Mutating a minibinder against a YjbQ family protein

The target was a YjbQ family protein from Thermoprotei, possibly a single domain of it.

Target sequence: MPNVLEIPMKGEYDVYDITHEISKYAKENNVQNGIIIVYSKDPLVRFITIEYDADLLLDFKKLLSEIAGDNRFLKASILSPSITIPVINGRLELGSFQQIVVLDLNEREGTRKICFLAVEY

Starting minibinder sequence: VSSSSVDGMSRRELERRLARAERQYSEASSMIRQIIQAMLREDRARSGSGSSEDRRRAAERRREFRAALRRYKQIRYAAEELILELMQLLRN

Predicted complex (target, then binder):
């Protein structure tokens, strides 16, 4: 798995479950014990740990709009531009029913670049 | 070859099975994503209340989307388990 993944996304609150790609990255790089850092330089691409479920993602969309209104940069400012996933004995340390979701707040469709970085012990 | 065919498979055969499992994962993931996108778009479109008939039809579409989502998530889960198992075997 390359350290940069390109994902076509629709913008306007598009959501992508990237958990599998992180697992592949860890396995391909033989990360047994350490961390995977997942990040994007796009100011409107963010990360959340949430179940990849339509109803929950709809509720989160409403909550985000209640807090930040219609300003997509303000929405992005209260979300994480990166996320850190521990790896223990070759497996991602995620809770039950948790996925890592890429949130695209860009206005238009396009390709988003997601970067991976491993740090081993 | 034992009943576990993975012990007797060549590296090339493992790679072919991995590619097939990845395609299955990708196809299911594409469907899941399209369904979620459709459900997110539907909610935006119904921000104003429509007629009773419009609300009833929207509820039926959401039930159909939820059922399809469950089905594709099961397919994706099975493909993911196979992918991770095959990658483990190919690492050595």
């Amino acid at each position: 798995m390359p350290n940069v993944l390109e994902i076509p996304m629709k913008g306007e609150y598009d959501v992508y479950d990237i958990t599998h790609e992180i697992s592949k990255y860890a396995k391909e790089n033989n990360v047994q014990n350490g961390i995977i850092i997942v990040y994007s330089k796009d100011p409107l691409v963010r990360f959340i740990t949430i179940e990849y479920d339509a109803d929950l993602l709809l509720d989160f969309k409403k909550l985000l709009s209640e807090i930040a209104g219609d300003n997509r940069f303000l929405k992005a400012s209260i979300l994480s531009p990166s996320i850190t996933i521990p790896v223990i004995n070759g497996r991602l340390e995620l809770g039950s029913f948790q996925q890592i979701v890429v949130l695209d707040l860009n206005e238009r469709e396009g390709t988003r670049k997601i970067c991976f970085l491993a740090v081993e012990y | 070859v034992s009943s576990s065919s993975v012990d007797g498979m060549s590296r090339r055969e493992l790679e072919r099975r991995l590619a097939r499992a990845e395609r299955q994962y990708s196809e299911a993931s594409s469907m899941i994503r399209q369904i979620i996108q459709a459900m997110l778009r539907e909610d935006r479109a119904r921000s104003g209340s429509g007629s009773s008939e419009d609300r009833r039809r929207a509820a039926e579409r959401r039930r159909e989307f939820r059922a399809a989502l469950r089905r594709y998530k099961q397919i994706r889960y099975a493909a993911e388990e196979l992918i991770l198992e095959l990658m483990q075997l190919l690492r050595n």

Every structure and effect described here came from computational prediction, and none was measured.

Step 1. The Y25F variant was predicted to bind better than the starting design. Position 25, in the binder's first helix, rested against target H20 with either ring, and binder M87 gained a contact with target K27. Phenylalanine lacks tyrosine's hydroxyl, so it may have kept the packing without a polar group to accommodate. This variant became the parent sequence.

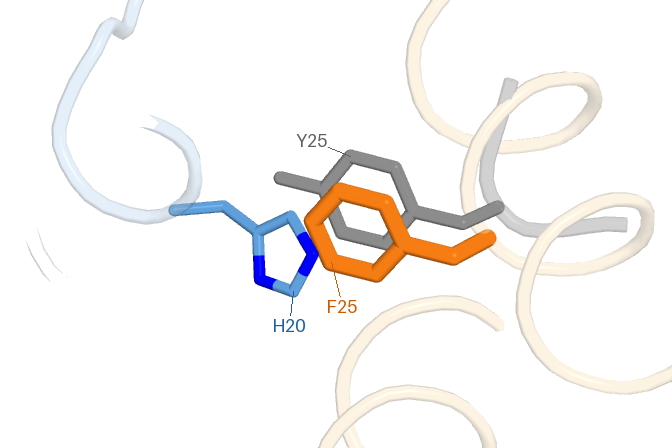
Y25F beside target H20, with the old side chain in gray, the new one in orange and target residues in blue. Dashes in these pictures mark polar contacts in a single prediction; the text follows the consensus of the predictions, so the two can differ.

Step 2. When F25M and E80R were introduced into the parent sequence, predicted binding declined sharply. M25 still touched target H20, but in the second helix R80 did not replace the hydrogen bond from E80 to that histidine. Binder E22 also lost its salt bridge to target K24. Either mutation could have been responsible, and neither was kept.

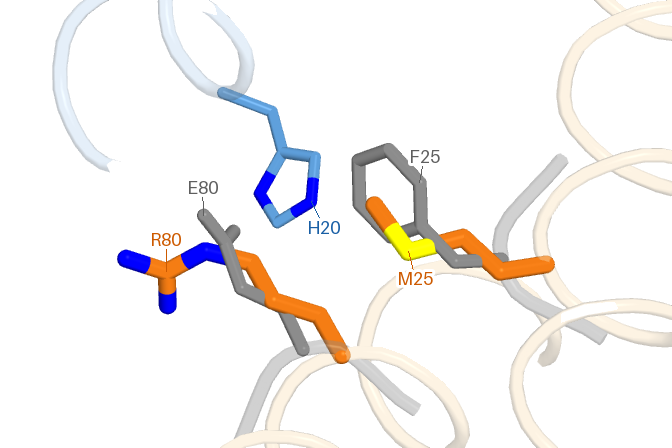
F25M and E80R with target H20.

Step 3. There was reason to expect that E22Q with I83Q would make binding much weaker. In the parent sequence, E22 paired with target K24, while I83 in the second helix lay against target H20. The glutamines removed a charge and a hydrophobic surface at once. The variant could not be placed reliably on the target, so its contacts were unknown, and it was dropped.

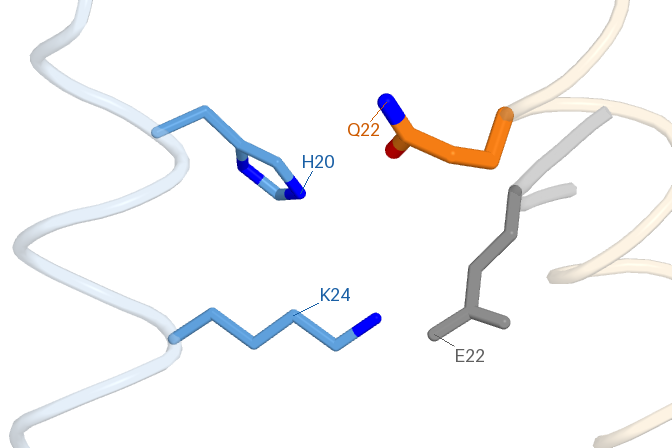
E22Q, overlaid on the parent's pose, with target H20 and K24.

Step 4. R33L with L84W was predicted to bind far more loosely than the parent sequence. R33, in the first helix, had formed a salt bridge with target D14, hydrogen-bonded to the backbone of target P8 and V15, and leaned on target Y16. Leucine cannot make those polar bonds and only touched target Y16 and Y52. L84 had grazed target K27, whereas W84 met the target's R91, and the bridge from binder E22 to target K24 disappeared. Losing the arginine was a plausible cause, though not an isolated one. Both mutations were discarded.

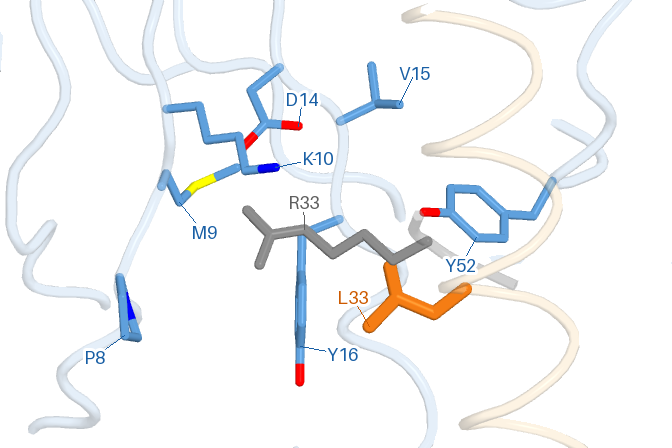
R33L among target P8, D14, V15, Y16 and Y52.

Step 5. R46L with R63A likely left complex formation unaffected, according to the prediction. Neither position, one in each binder helix, held a persistent target contact before or after, which probably explained why both charges could go. The parent sequence was retained.

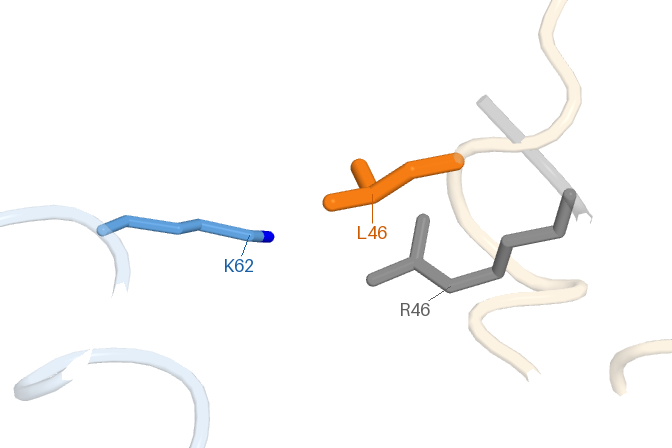
R46L with target K62.

Step 6. E22D with D43A made predicted binding much weaker, and no dependable binding arrangement emerged. Aspartate kept the charge at binder position 22 but shortened its reach toward target K24. Alanine removed most of the side chain that had met target L58, further along the first helix. Their effects could not be separated, and the pair was set aside.

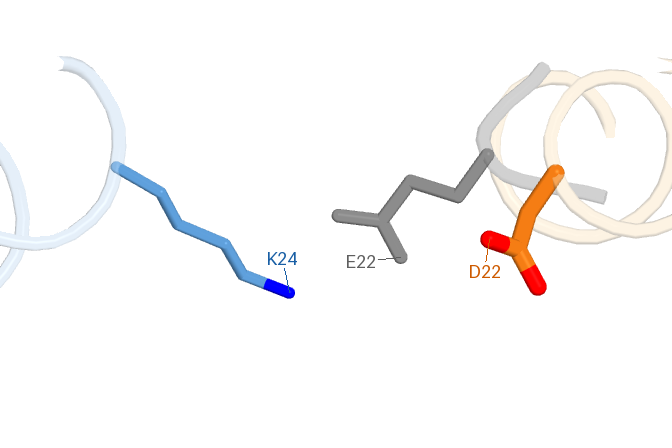
E22D, overlaid on the parent's pose, with target K24.

Step 7. For the E22V and I83N variant, the modelled interface was far worse, and its position on the target was uncertain. Valine could not form a salt bridge with target K24, and asparagine put a polar group where isoleucine had covered target H20. As in step 3, the result suggested that at least one of these binder positions mattered greatly. The variant was not carried forward.

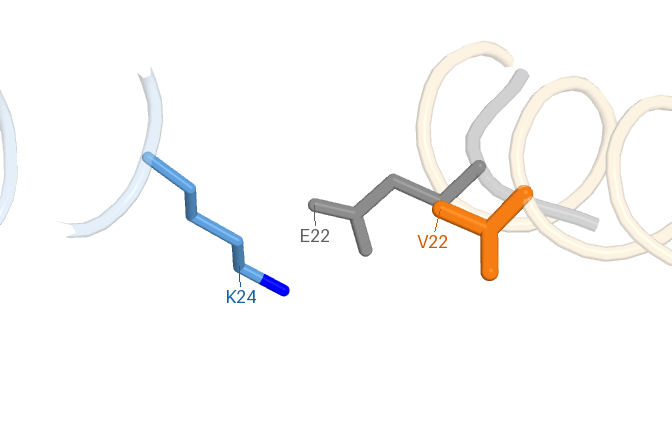
E22V, overlaid on the parent's pose, with target K24.

Step 8. When Q37R and L40F were introduced into the first helix, predicted binding improved. R37 kept glutamine's contact with target K10 and turned a hydrogen bond with target D14 into a salt bridge. L40 had touched target Y13 and L58, and the larger F40 also reached V15 and L57. Binder R76 added contacts with target D17, and binder L84 met target H20. Charge pairing and fuller coverage of a hydrophobic patch could both have helped. Both mutations entered the parent sequence.

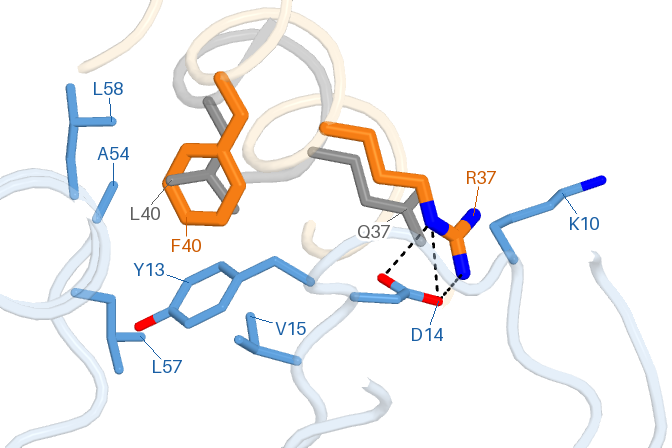
L40F and Q37R with target K10, Y13, D14, V15, L57 and L58.

Step 9. E80Y with I83K was expected to make binding much weaker. Y80 lay against target H20, as E80 had, but K83 lost isoleucine's hold on that ring. Binder L84 also parted from target H20 and S23, and binder E22 from target K24. A charged lysine may have suited this packing site poorly, although the bulky tyrosine could have contributed. Neither was kept.

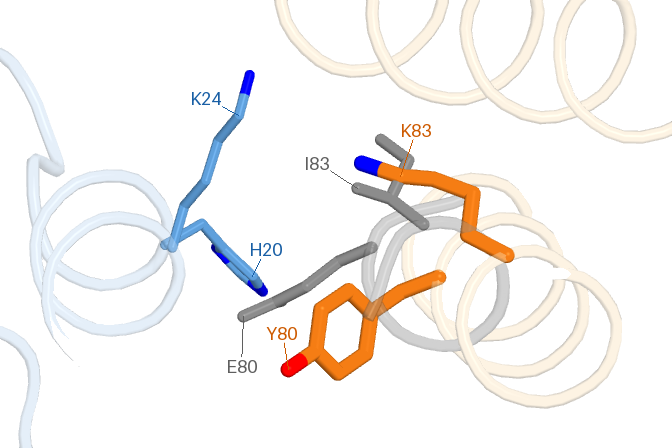
E80Y and I83K with target H20 and K24.

Step 10. E15R with R37G was flagged in the prediction as probably looser than the parent sequence. Binder position 15 had no lasting target contact in either form. Glycine at 37 gave up both the packing on target K10 and the salt bridge to D14, and binder R76 lost its backbone bond to target D17. Glycine also tends to destabilize helices, making R37G the likelier cause. The pair was dropped.

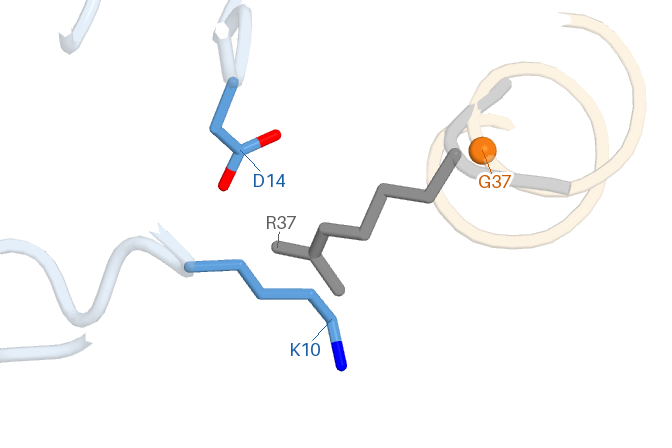
R37G with target K10 and D14.

Step 11. F25H with I32L, both in the first helix, likely left computed complex formation unaffected. H25 kept a ring against target H20, while L32 only brushed target Y52, where isoleucine had packed. Binder K73 gained a salt bridge to target D53, but binder R33 lost its bonds to target P8 and D14, and R76 its backbone bond to target D17. These shifts may have offset one another. The parent sequence stayed unchanged.

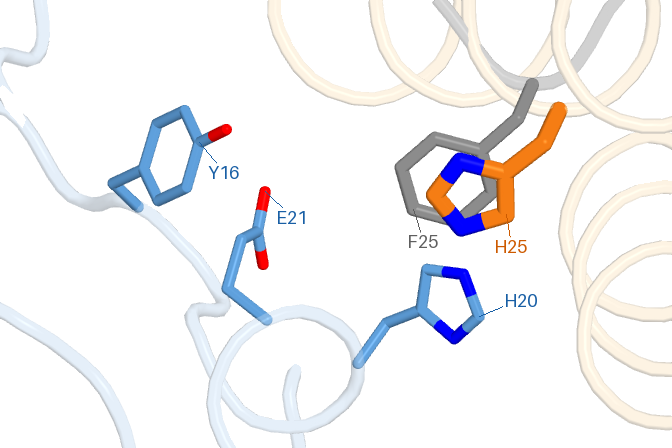
F25H with target Y16, H20 and E21.

Step 12. L84A with R91E made predicted binding little different. Alanine gave up leucine's packing on target H20, S23, K24 and K27, and binder R76 and M87 lost some contact with target D17 and K24, respectively. However, E91, at the end of the second helix, exchanged arginine's contacts with target N30 for a salt bridge to K27, and binder E80 hydrogen-bonded to target H20. Either L84 was dispensable or the new polar bonds compensated. Neither mutation was adopted.

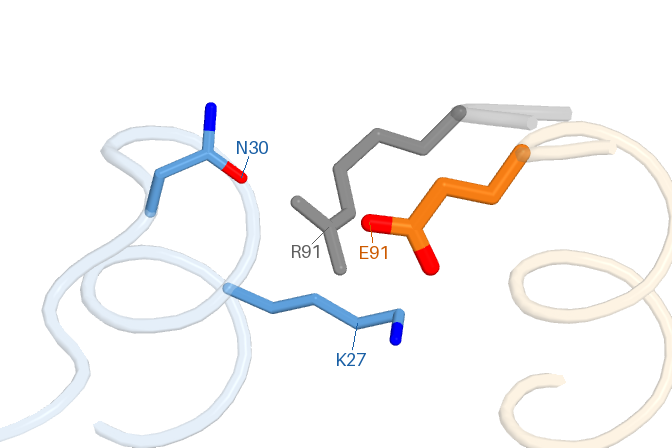
R91E with target K27 and N30.

Step 13. The I36V variant was predicted to bind worse. In the first helix, valine kept isoleucine's contact with target Y52 and added one with A54. Binder R33 lost its bonds to target P8 and D14, and R76 its backbone bond to target D17, but the same losses had been tolerated in step 11. The contacts therefore did not fully explain the decline, though the smaller side chain may have filled the site less well. I36 was retained.

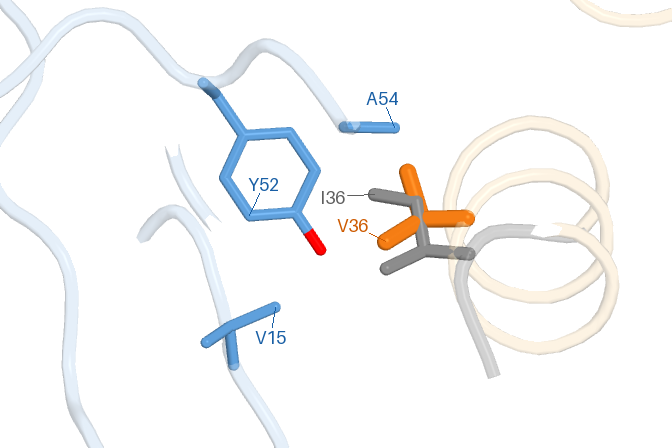
I36V with target V15, Y52 and A54.

Step 14. When R37Y was introduced into the parent sequence, modelled binding declined. Tyrosine lay against target K10 and D14 but could not reproduce the salt bridge to D14. This lone mutation suggested that binder position 37 benefited from positive charge as well as bulk. R37 stayed.

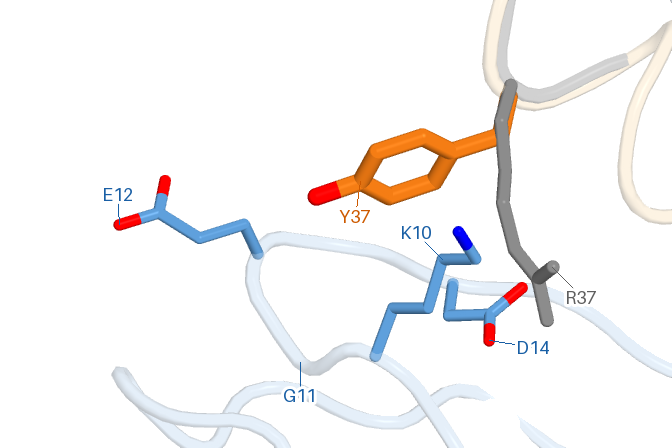
R37Y with target K10, G11, E12 and D14.

Step 15. There was reason to expect that I36R would make binding much weaker. Isoleucine had packed against target Y52, whereas the arginine variant could not be positioned with confidence. A long, charged side chain probably did not fit there. Together with step 13, this suggested that the site was selective for both size and hydrophobicity. The mutation was discarded.

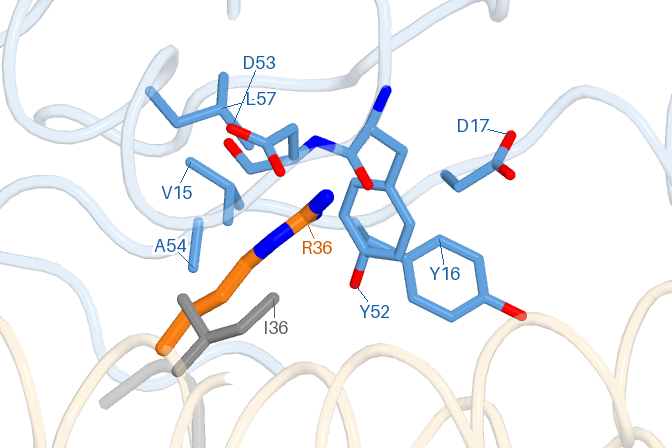
I36R, overlaid on the parent's pose, with target V15, Y16, D17, Y52, A54 and L57.

Step 16. E80S with Q88D, both in the second helix, was predicted to bind more tightly than the parent sequence. E80 had rested on target H20, and the smaller serine both touched it and hydrogen-bonded to it. D88 replaced glutamine's hydrogen bond to target K27 with packing and a salt bridge. Binder R76 also gained a hydrogen bond to target Y16. Either substitution could have supplied the benefit, and both joined the parent sequence.

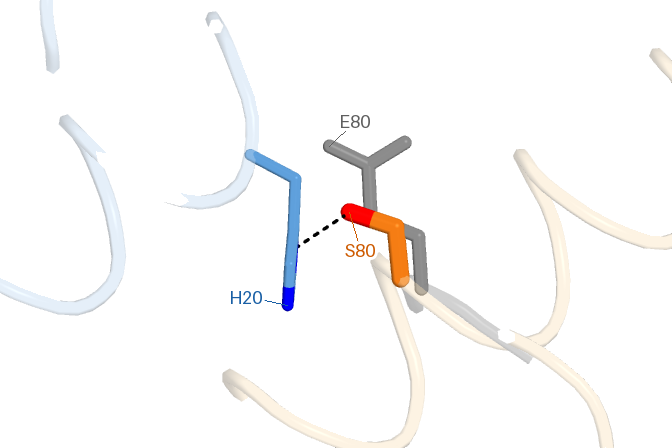
E80S with target H20.

Step 17. R46I with R91N likely left predicted complex formation unaffected. Binder position 46 again made no sustained contact. R91 had hydrogen-bonded to the backbone of target K27, while N91 only skimmed target K27 and N30, so that bond appeared to contribute little. The parent sequence was kept.

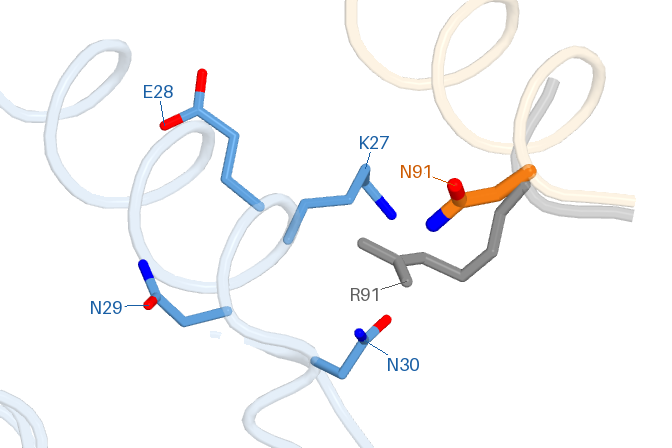
R91N with target K27, E28, N29 and N30.

Step 18. F40V with R91L made computed binding weaker. Valine lost phenylalanine's packing on target Y13, L57 and L58 and touched K61 instead. L91 traded the backbone bond to target K27 for simple packing. Binder R37 gained packing on target D14, while R76 lost its packing on target D17. Since position 91 had tolerated other substitutions, uncovering the hydrophobic patch was the more probable cause. Neither mutation was kept.

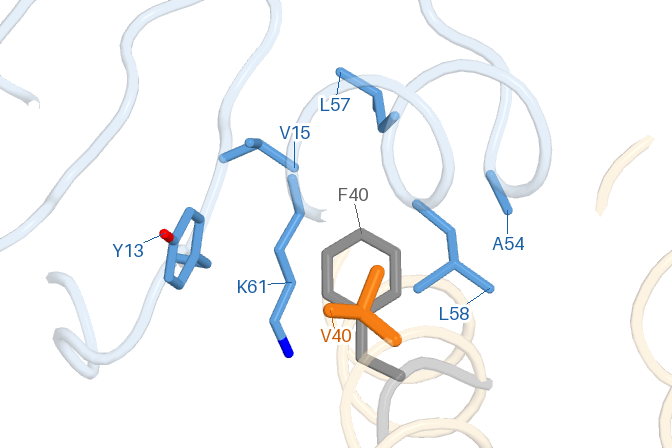
F40V with target Y13, V15, A54, L57, L58 and K61.

The best design was the one from step 16, carrying Y25F, Q37R, L40F, E80S and Q88D. It was predicted to bind far better than the starting design, with a confidently modelled interface.

Final sequence: VSSSSVDGMSRRELERRLARAERQFSEASSMIRQIIRAMFREDRARSGSGSSEDRRRAAERRREFRAALRRYKQIRYAASELILELMDLLRN

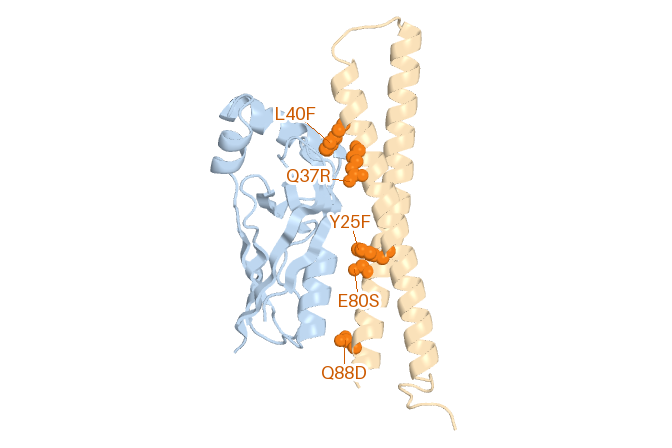
The final complex, with the target in pale blue, the binder in pale orange and side chains that differ from the start as orange spheres.

Along the first helix, the predictions favored isoleucine at 36 against target Y52, a large hydrophobic residue such as F40 over target Y13, L57 and L58, and arginines at 33 and 37 facing target D14. Around target H20, they favored a ring at 25, with phenylalanine ahead of tyrosine, a hydrophobic residue at 83 and a small hydrogen-bonding residue at 80. Acidic side chains at 22 and 88 complemented target K24 and K27, while binder R76 held target Y16 and D17. Only the preferences at 36 and 37, and for F25 over Y25, rested on single mutations. The rest were inferred from pairs or from contacts alone.

Binder positions 46, 63 and 91 appeared tolerant. The predictions argued against shrinking or charging position 36 and against removing the charge at 37. Less directly, they disfavored shrinking F40, replacing E22 or R33, and putting a polar or charged residue at 83.